# Antibody Fv design against a GerMN domain-containing protein

The target is a GerMN domain-containing protein from *Teretinema zuelzerae*.

Target sequence (residues cited without a prefix): MKTLDEQFTLYVEELVLGPMEPGLKPLFNRGTRILRSFVRGKDAYIDLSSEALLPEAGIPDFPTARDIFKKNVCTNFRNIAKIYLYIEGVEVFGGDAPRNAQVQTEKR

Starting Fv (heavy chain H: and light chain L:, each numbered sequentially): VH: EVKLVESGGGLVAPGGSLKLSCAASGFTFSDYAMSWVRQTPEKRLEWVAYIFRAGDFIYYPDTVKGRFTISRDNAKNTLYLQMSSLKSEDTAIYYCIRWEMFDSYWGQGTTLTVSS VL: DVLMTQTPLSLPVSLGDQASISCRSSQTRTEYGQPIRVEWYLQKPGQSPKLLIYRNSERASGVPDRFSGSGSGTDFTLKISRVEAEDLGVYYCFQRQLGQSTFGGGTKLEIK

Here is the predicted structure of the unmutated complex.
Amino acid sequence: MKTLDEQFTLYVEELVLGPMEPGLKPLFNRGTRILRSFVRGKDAYIDLSSEALLPEAGIPDFPTARDIFKKNVCTNFRNIAKIYLYIEGVEVFGGDAPRNAQVQTEKR
Amino acid sequence: EVKLVESGGGLVAPGGSLKLSCAASGFTFSDYAMSWVRQTPEKRLEWVAYIFRAGDFIYYPDTVKGRFTISRDNAKNTLYLQMSSLKSEDTAIYYCIRWEMFDSYWGQGTTLTVSS
Amino acid sequence: DVLMTQTPLSLPVSLGDQASISCRSSQTRTEYGQPIRVEWYLQKPGQSPKLLIYRNSERASGVPDRFSGSGSGTDFTLKISRVEAEDLGVYYCFQRQLGQSTFGGGTKLEIK
């Protein structure tokens, strides 16, 4: 029997990387990797590589993908009350990700 | 054992330039985002720069944007901070940091003094 | 930017006392709409800062349970239930976000 962490990691890998089955699509940019994932008590923690921030045709924008991800995890893991998503060790929630310093930002 | 060793600090005149290095060992350097944080003589801590694993995303506060450049060489396990147009308020101990979700590993620091 | 204001700046105590350190953010949310979440660090003399608390209230690995963090919105607190000699040093609160990471000004915990 797989541990809760192992079950969670396998599930998250399918959401992030996409299933091997033809016609199904991943939730994040295909270059995205899971840097760490685990469960502590009722809280789940996932750290994704920076590729999760990159746009790709046919997948949702990051805020939408994040919200779908959180909903799916909570639906499939009854013991999880909260999901904490990180990009390269920095926690992300609502709103857009801050713009990368290597890219000129438009004045607003 | 995670080890971060900063070097390259020294005395520089205002307007000058200096490049700091941080040698990393005891972990797979290319798997981690890295950062620089400085501590002023008044003991204030100030975040200076953040760089993702591949070097593809970089962030700075406004106080150093345009003057400082963080970079990394994953083949050499080394983090860099190139500093230019230095001001007296840049005088500080500069720490190299490996960030994680629930932890941070800090080096010993290297001291930059900007003085005439 | 989010300003983090720590009080007090100096906190003299006797060993065994309870200590309480306050950190207040200038905003309830970042410019990207995210709630402020606080880390607490202790810097002992001659050492680099070490993490005590992350995400307002979670103790880092190896941190004794006499340390507790609390708060939300703009008001955050670190408490030490019984101060020991090893707890002396300077405490910093910190909010860590992409492009907007800021420290509080520090609180020196010292013997009366």

All structures and effects on binding come from computational prediction, not measurement.

## Trial 1: H:F102W

Enlarging this CDR-H3 phenylalanine to tryptophan underperforms in silico against the starting Fv, which remains the template, the best design so far. Neither version docks reliably, so contacts cannot explain the difference.

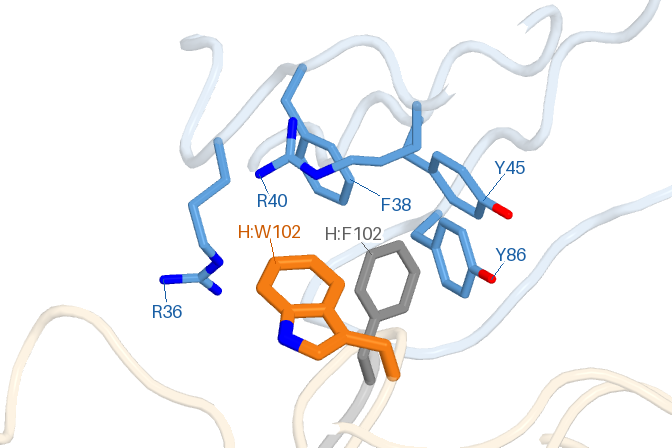
H:F102W, with the old side chain gray, the new one orange, and target residues including F38, R40 and Y45 blue. The close-ups each come from a single predicted structure, whose polar contacts are dashed; the text counts only contacts that most of the models share.

## Trial 2: H:D56E + H:I58N + L:P35M + L:L98V

This set is predicted to destabilize the complex. It lengthens an acid and adds an amide in CDR-H2, removes a CDR-L1 proline and shortens a CDR-L3 leucine. The binding mode stays uncertain, and no single substitution can be blamed.

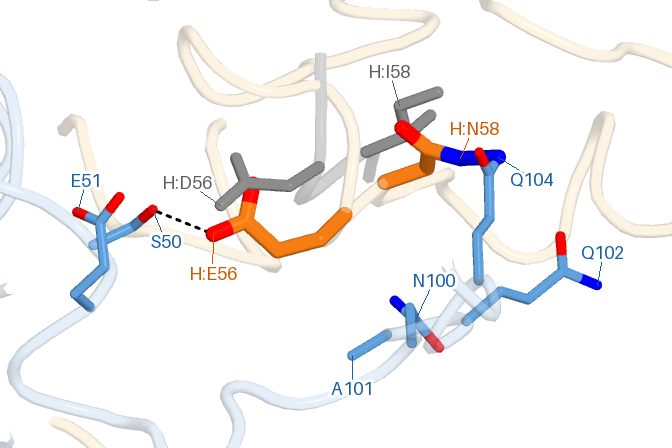
H:D56E + H:I58N with target S50, E51, N100 and Q102.

## Trial 3: L:R55V

Valine at this CDR-L2 position underperforms the template in silico. A long, positive side chain becomes short and nonpolar, but without a dependable pose the cost cannot be traced to a contact.

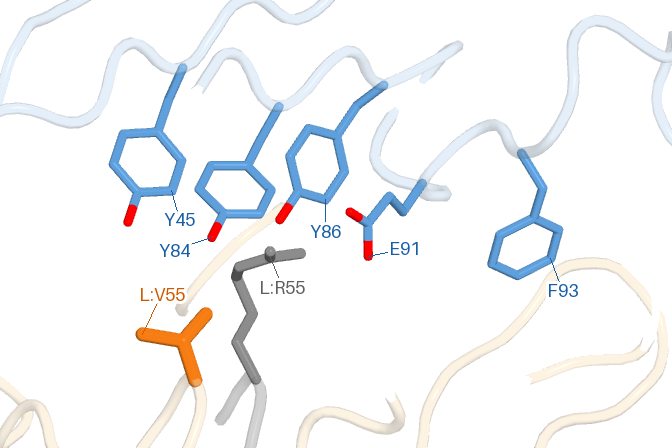
L:R55V with target Y84, Y86 and E91.

## Trial 4: H:F52L + H:D56I + H:M101V + H:F102V

Placing branched aliphatic residues across CDR-H2 and CDR-H3 is predicted to destabilize the complex. Two rings, an acid and a flexible methionine go at once, and the unresolved docking does not show which matters.

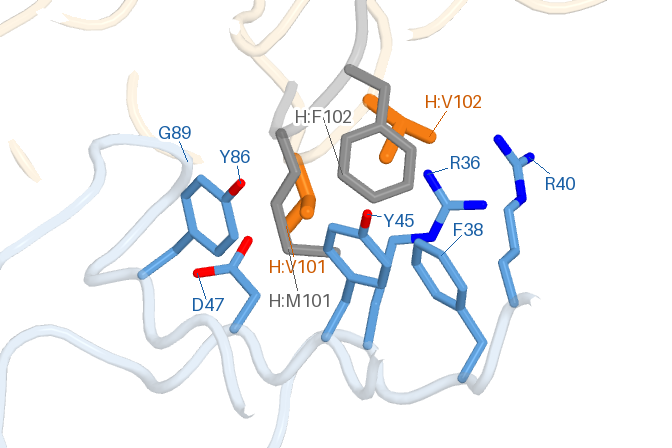
H:M101V + H:F102V with target R36, F38, Y45 and Y86.

## Trial 5: L:R55K

Lysine underperforms in silico, as valine does here. Since it keeps the positive charge, arginine's reach or guanidinium group may be what counts, although there is no trustworthy pose to confirm this.

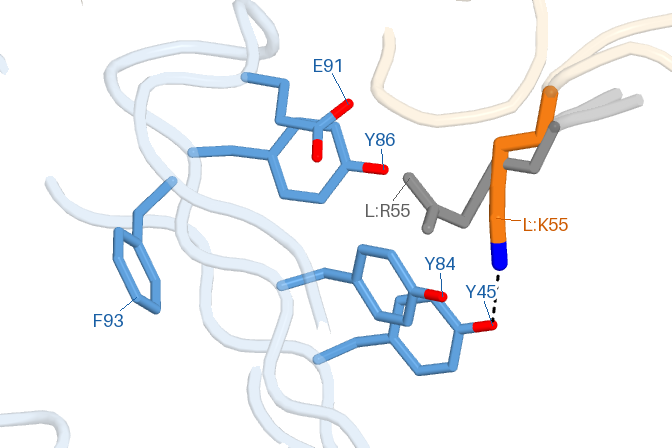
L:R55K with target Y84, Y86 and E91.

## Trial 6: H:F52H + H:R53Q + H:I58L + H:F102Y

Together these substitutions are predicted to destabilize the complex. Two phenylalanines become more polar rings, while CDR-H2 also loses a charge and trades isoleucine for leucine. The Fv's placement is too uncertain to suggest a cause.

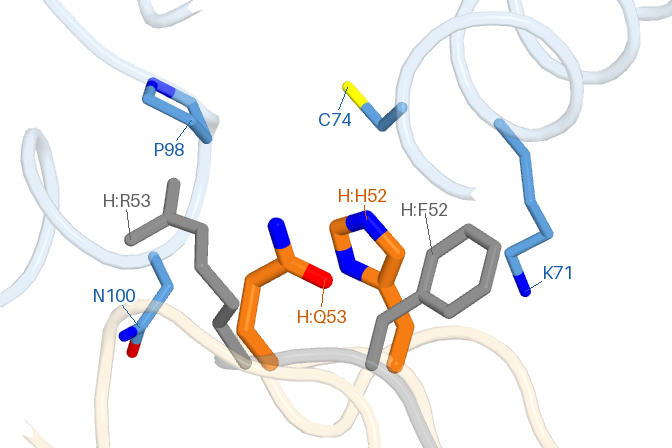
H:R53Q + H:F52H with target K71, C74, P98 and N100, the old binder laid onto the new pose.

## Trial 7: H:F57W

A bulkier aromatic at this CDR-H2 site underperforms in silico. Neither phenylalanine nor tryptophan gives contacts reliable enough to interpret.

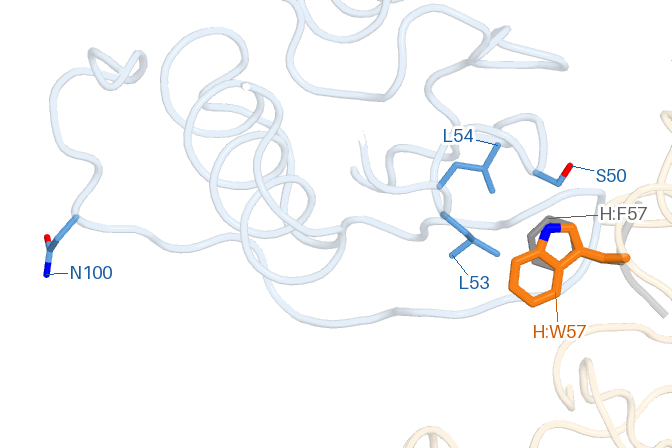
H:F57W with target S50, L53 and L54.

## Trial 8: H:F52Y

Adding a hydroxyl to this CDR-H2 ring is predicted to destabilize the complex. Tyrosine can form an extra hydrogen bond, but the Fv still finds no settled position.

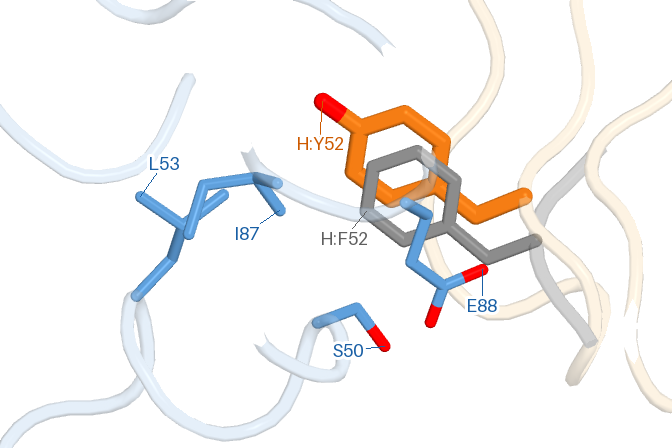
H:F52Y with target S50, L53, I87 and E88.

## Trial 9: H:F52Y + L:Y32P

The same tyrosine paired with a CDR-L1 proline also underperforms in silico. Proline removes a ring and restricts the backbone, with unknown effects on contacts because docking remains ambiguous. The starting Fv is still the template.

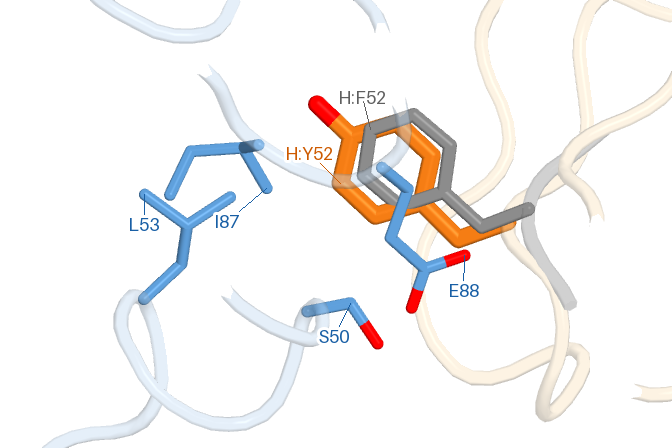
H:F52Y in the paired variant, with target S50, I87 and E88.

## Trial 10: L:Q34S

Shortening this CDR-L1 glutamine to serine outperforms the template in silico and is carried forward. The Fv now adopts a credible pose, in which L:S34 rests against target F93 and hydrogen-bonds to the backbone of F93 and G94. A small polar side chain plausibly lets the loop approach this strand more closely, though glutamine has no reliable contacts for comparison.

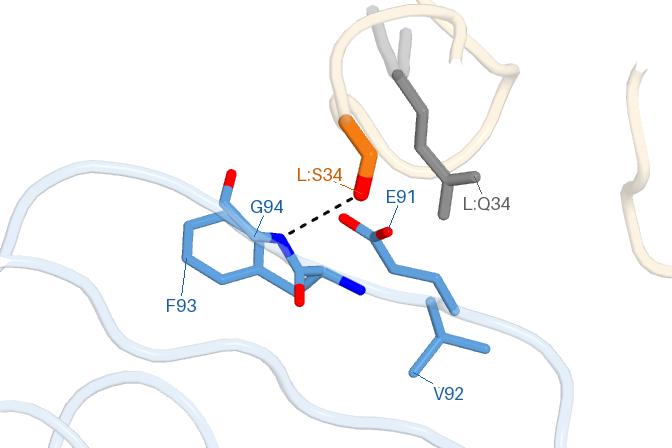
L:Q34S with target E91, V92, F93 and G94.

## Trial 11: L:R37Y + L:Q97S

This pair is predicted to destabilize the complex, and the defined pose is lost. In the template, L:R37 of CDR-L1 lies against target Y84 and forms a salt bridge with E91, whereas L:Q97 of CDR-L3 only grazes V90. Tyrosine cannot supply that charge, making it the likelier cause, although the trial does not separate the two.

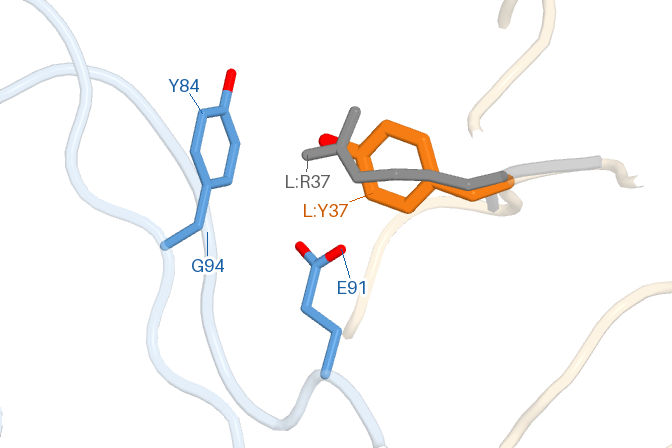
L:R37Y laid onto the earlier pose, with target Y84, E91 and G94.

## Trial 12: H:R53H + L:R55V

Replacing both arginines underperforms in silico and again leaves the docking uncertain. In the template, H:R53 of CDR-H2 forms salt bridges with target E51 and E88, hydrogen-bonds to S49 and touches L35. L:R55 leans on Y84, hydrogen-bonds to Y86 and pairs with E91. Either loss could matter, and the second network may explain why valine and lysine each fall short of L:R55 in the starting Fv.

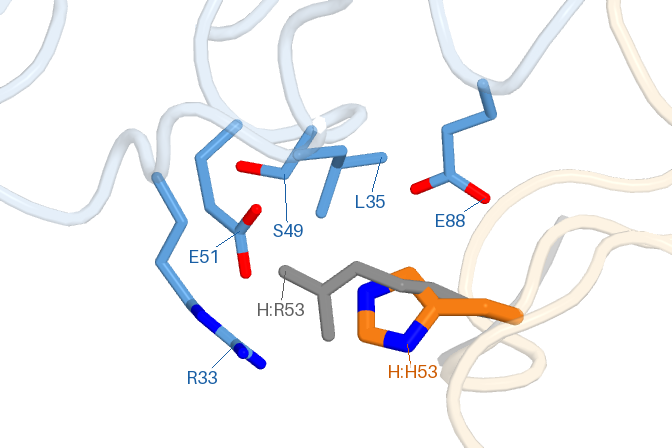
H:R53H laid onto the earlier pose, with target L35, S49, E51 and E88.

## Trial 13: H:F52S + H:R53M

These neighboring CDR-H2 substitutions are predicted to stabilize the complex and join the template. H:F52 sits against target S50, I87 and E88, while serine only brushes S50 and E88. H:M53 keeps arginine's packing with L35 and E88 and its backbone hydrogen bond to E88, but gives up both salt bridges and the bond to S49. Nearby, H:Y50 loses its hydrogen bond to the E88 backbone and its packing with V90.

Against these losses, two like-charge pairings disappear: H:R53 with target R33, and H:D56 with target E88. Relief of repulsion may outweigh the missing contacts, but neither substitution can be credited alone.

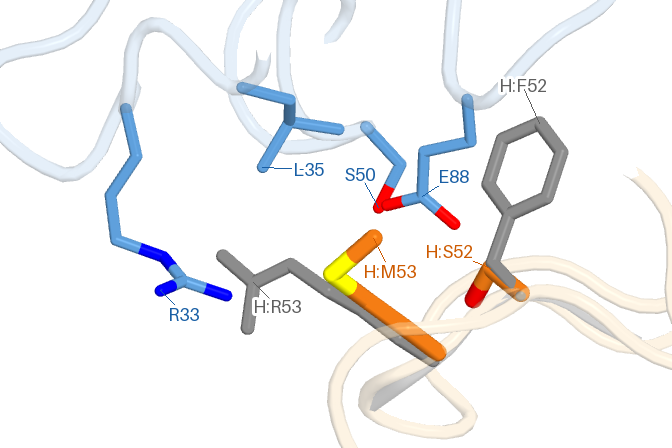
H:R53M + H:F52S with target R33, L35, S50 and E88, the old binder laid onto the new pose.

## Trial 14: H:F102L

Leucine at this CDR-H3 position underperforms in silico. Phenylalanine spans target F38, R40 and Y45, while leucine reaches only Y45. Since tryptophan also falls short in the starting Fv, the patch seems to suit a ring of phenylalanine's size more than bulk as such.

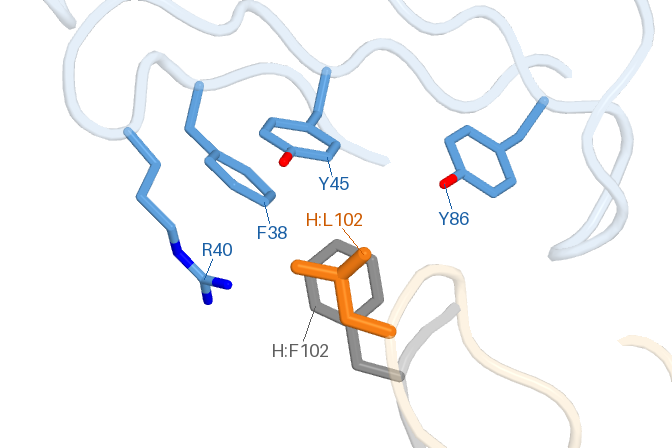
H:F102L with target F38, R40 and Y45.

## Trial 15: H:D56N + L:Q97S

The combination outperforms the template in silico and replaces it. In CDR-H2, H:D56 holds a negative charge near target E51, whereas the similarly sized, neutral asparagine hydrogen-bonds to both S50 and E51. L:S97, like the glutamine before it, hardly reaches V90.

The contacts point to repulsion giving way to hydrogen bonding, although H:D56N is not tested alone. That L:Q97S is tolerated here also adds suspicion to L:R37Y in trial 11.

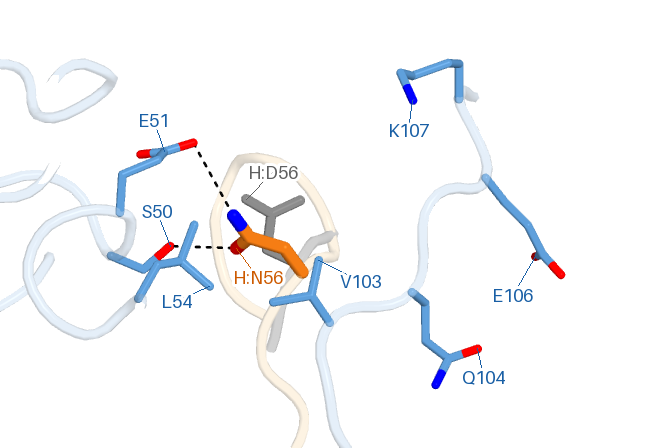
H:D56N with target S50, E51 and L54.

## Trial 16: L:G99W

Tryptophan in place of this CDR-L3 glycine leaves predicted stability essentially unchanged and is not kept. Neither residue touches the target consistently, but the pose moves. L:Y32 gains a backbone hydrogen bond to target R66 and L:L98 meets I87, while L:P35 loses its packing with F93 and L:R96 with V90. These indirect changes may cancel out.

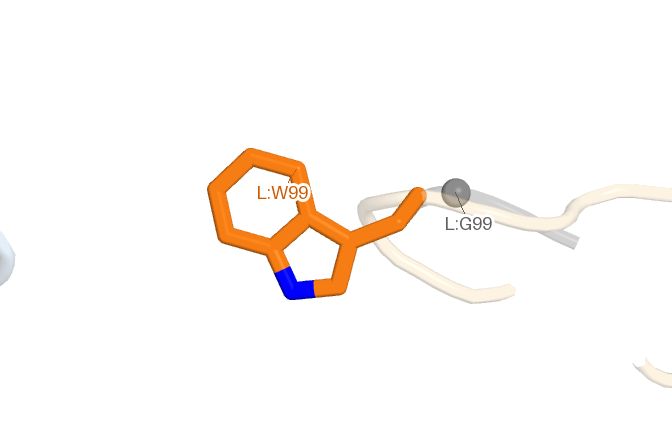
L:G99W, with no target residue close enough to draw.

## Trial 17: H:F57L + H:W99L + L:R37K + L:G99S

This set is predicted to stabilize the complex, and all four substitutions enter the template. H:F57 covers target S50, L53, L54 and V103, of which leucine retains only S50. L:K37 preserves the packing and salt bridge with E91, consistent with a need for positive charge there. The substituted positions in CDR-H3 and CDR-L3 make no persistent target contact before or after.

The pose shifts, and L:P35 parts from F93. The contacts do not explain the gain, which might instead arise from how the loops settle.

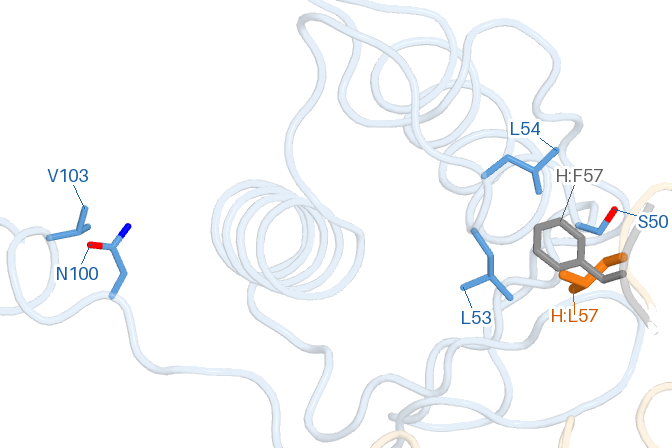
H:F57L with target S50, L53, L54 and V103.

## Trial 18: H:Y50R

Arginine at this CDR-H2 position performs on a par with the template in silico and is not adopted. Tyrosine only skims target I87, E88 and V90, while arginine hydrogen-bonds to the E88 backbone. Elsewhere, H:D31 gains a salt bridge with R33, H:L57 meets L53 and L:S34 bonds to the E91 backbone, but H:N56 loses its bond to S50. The added contacts bring no clear predicted benefit.

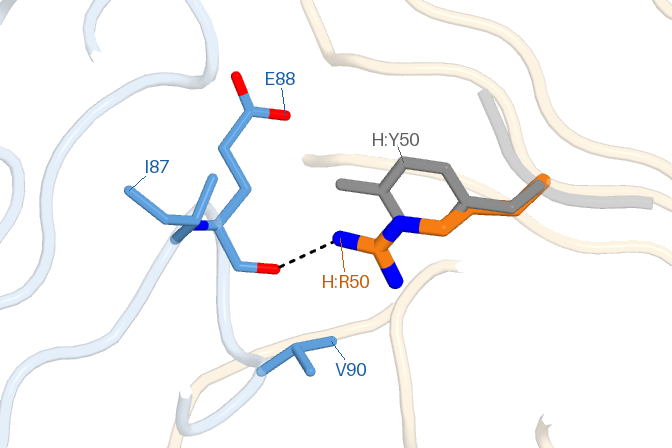
H:Y50R with target I87, E88 and V90.

## The resulting design

The best design comes from trial 17 and carries H:F52S + H:R53M + H:D56N + H:F57L + H:W99L + L:Q34S + L:R37K + L:Q97S + L:G99S. It far outperforms the starting Fv in silico, with moderate confidence in the predicted interface.

Final sequence: VH: EVKLVESGGGLVAPGGSLKLSCAASGFTFSDYAMSWVRQTPEKRLEWVAYISMAGNLIYYPDTVKGRFTISRDNAKNTLYLQMSSLKSEDTAIYYCIRLEMFDSYWGQGTTLTVSS VL: DVLMTQTPLSLPVSLGDQASISCRSSQTRTEYGSPIKVEWYLQKPGQSPKLLIYRNSERASGVPDRFSGSGSGTDFTLKISRVEAEDLGVYYCFQRSLSQSTFGGGTKLEIK

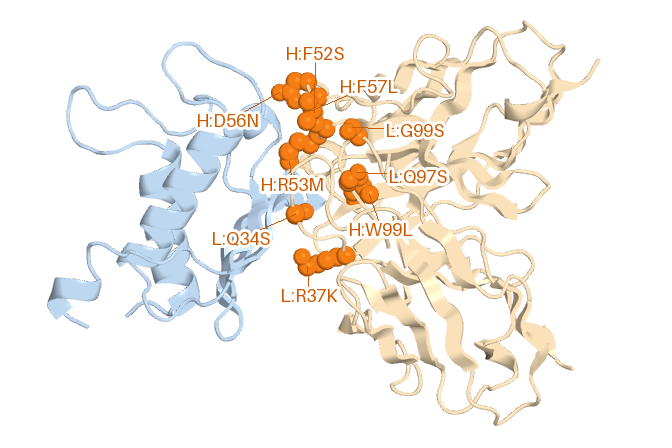
The whole final complex, with the target pale blue, the binder pale orange and side chains that differ from the start as orange spheres.

## What this target wants from a binder

The predictions favor positive charge facing target E91, supplied by L:K37 and L:R55. Arginine or lysine serves at L:37, while L:55 appears to need arginine, which also engages Y84 and Y86. Beside target F93, they favor a small serine at L:34, the only substitution to improve the design by itself, although only its packing persists in the final model.

Hydrophobic packing carries much of the remaining modelled interface. H:M101 lies across target R36, F38, Y45, D47 and Y86, and H:F102 covers F38 and Y45. The aromatic L:Y32 meets L53, F62 and V92, and the aliphatic L:L98 meets V90 and V92. L:R96 adds packing with V90 and a hydrogen bond to the G89 backbone. Of these positions, only H:102 is tested alone, with phenylalanine preferred to both leucine and tryptophan.

In CDR-H2, the predictions favor neutral side chains against the mixed charges of target R33, E51 and E88: methionine at H:53 and a hydrogen-bonding amide at H:56, each adopted alongside another substitution. They argue against placing like charges near those residues, enlarging H:F57 to tryptophan, or giving up either salt bridge to E91.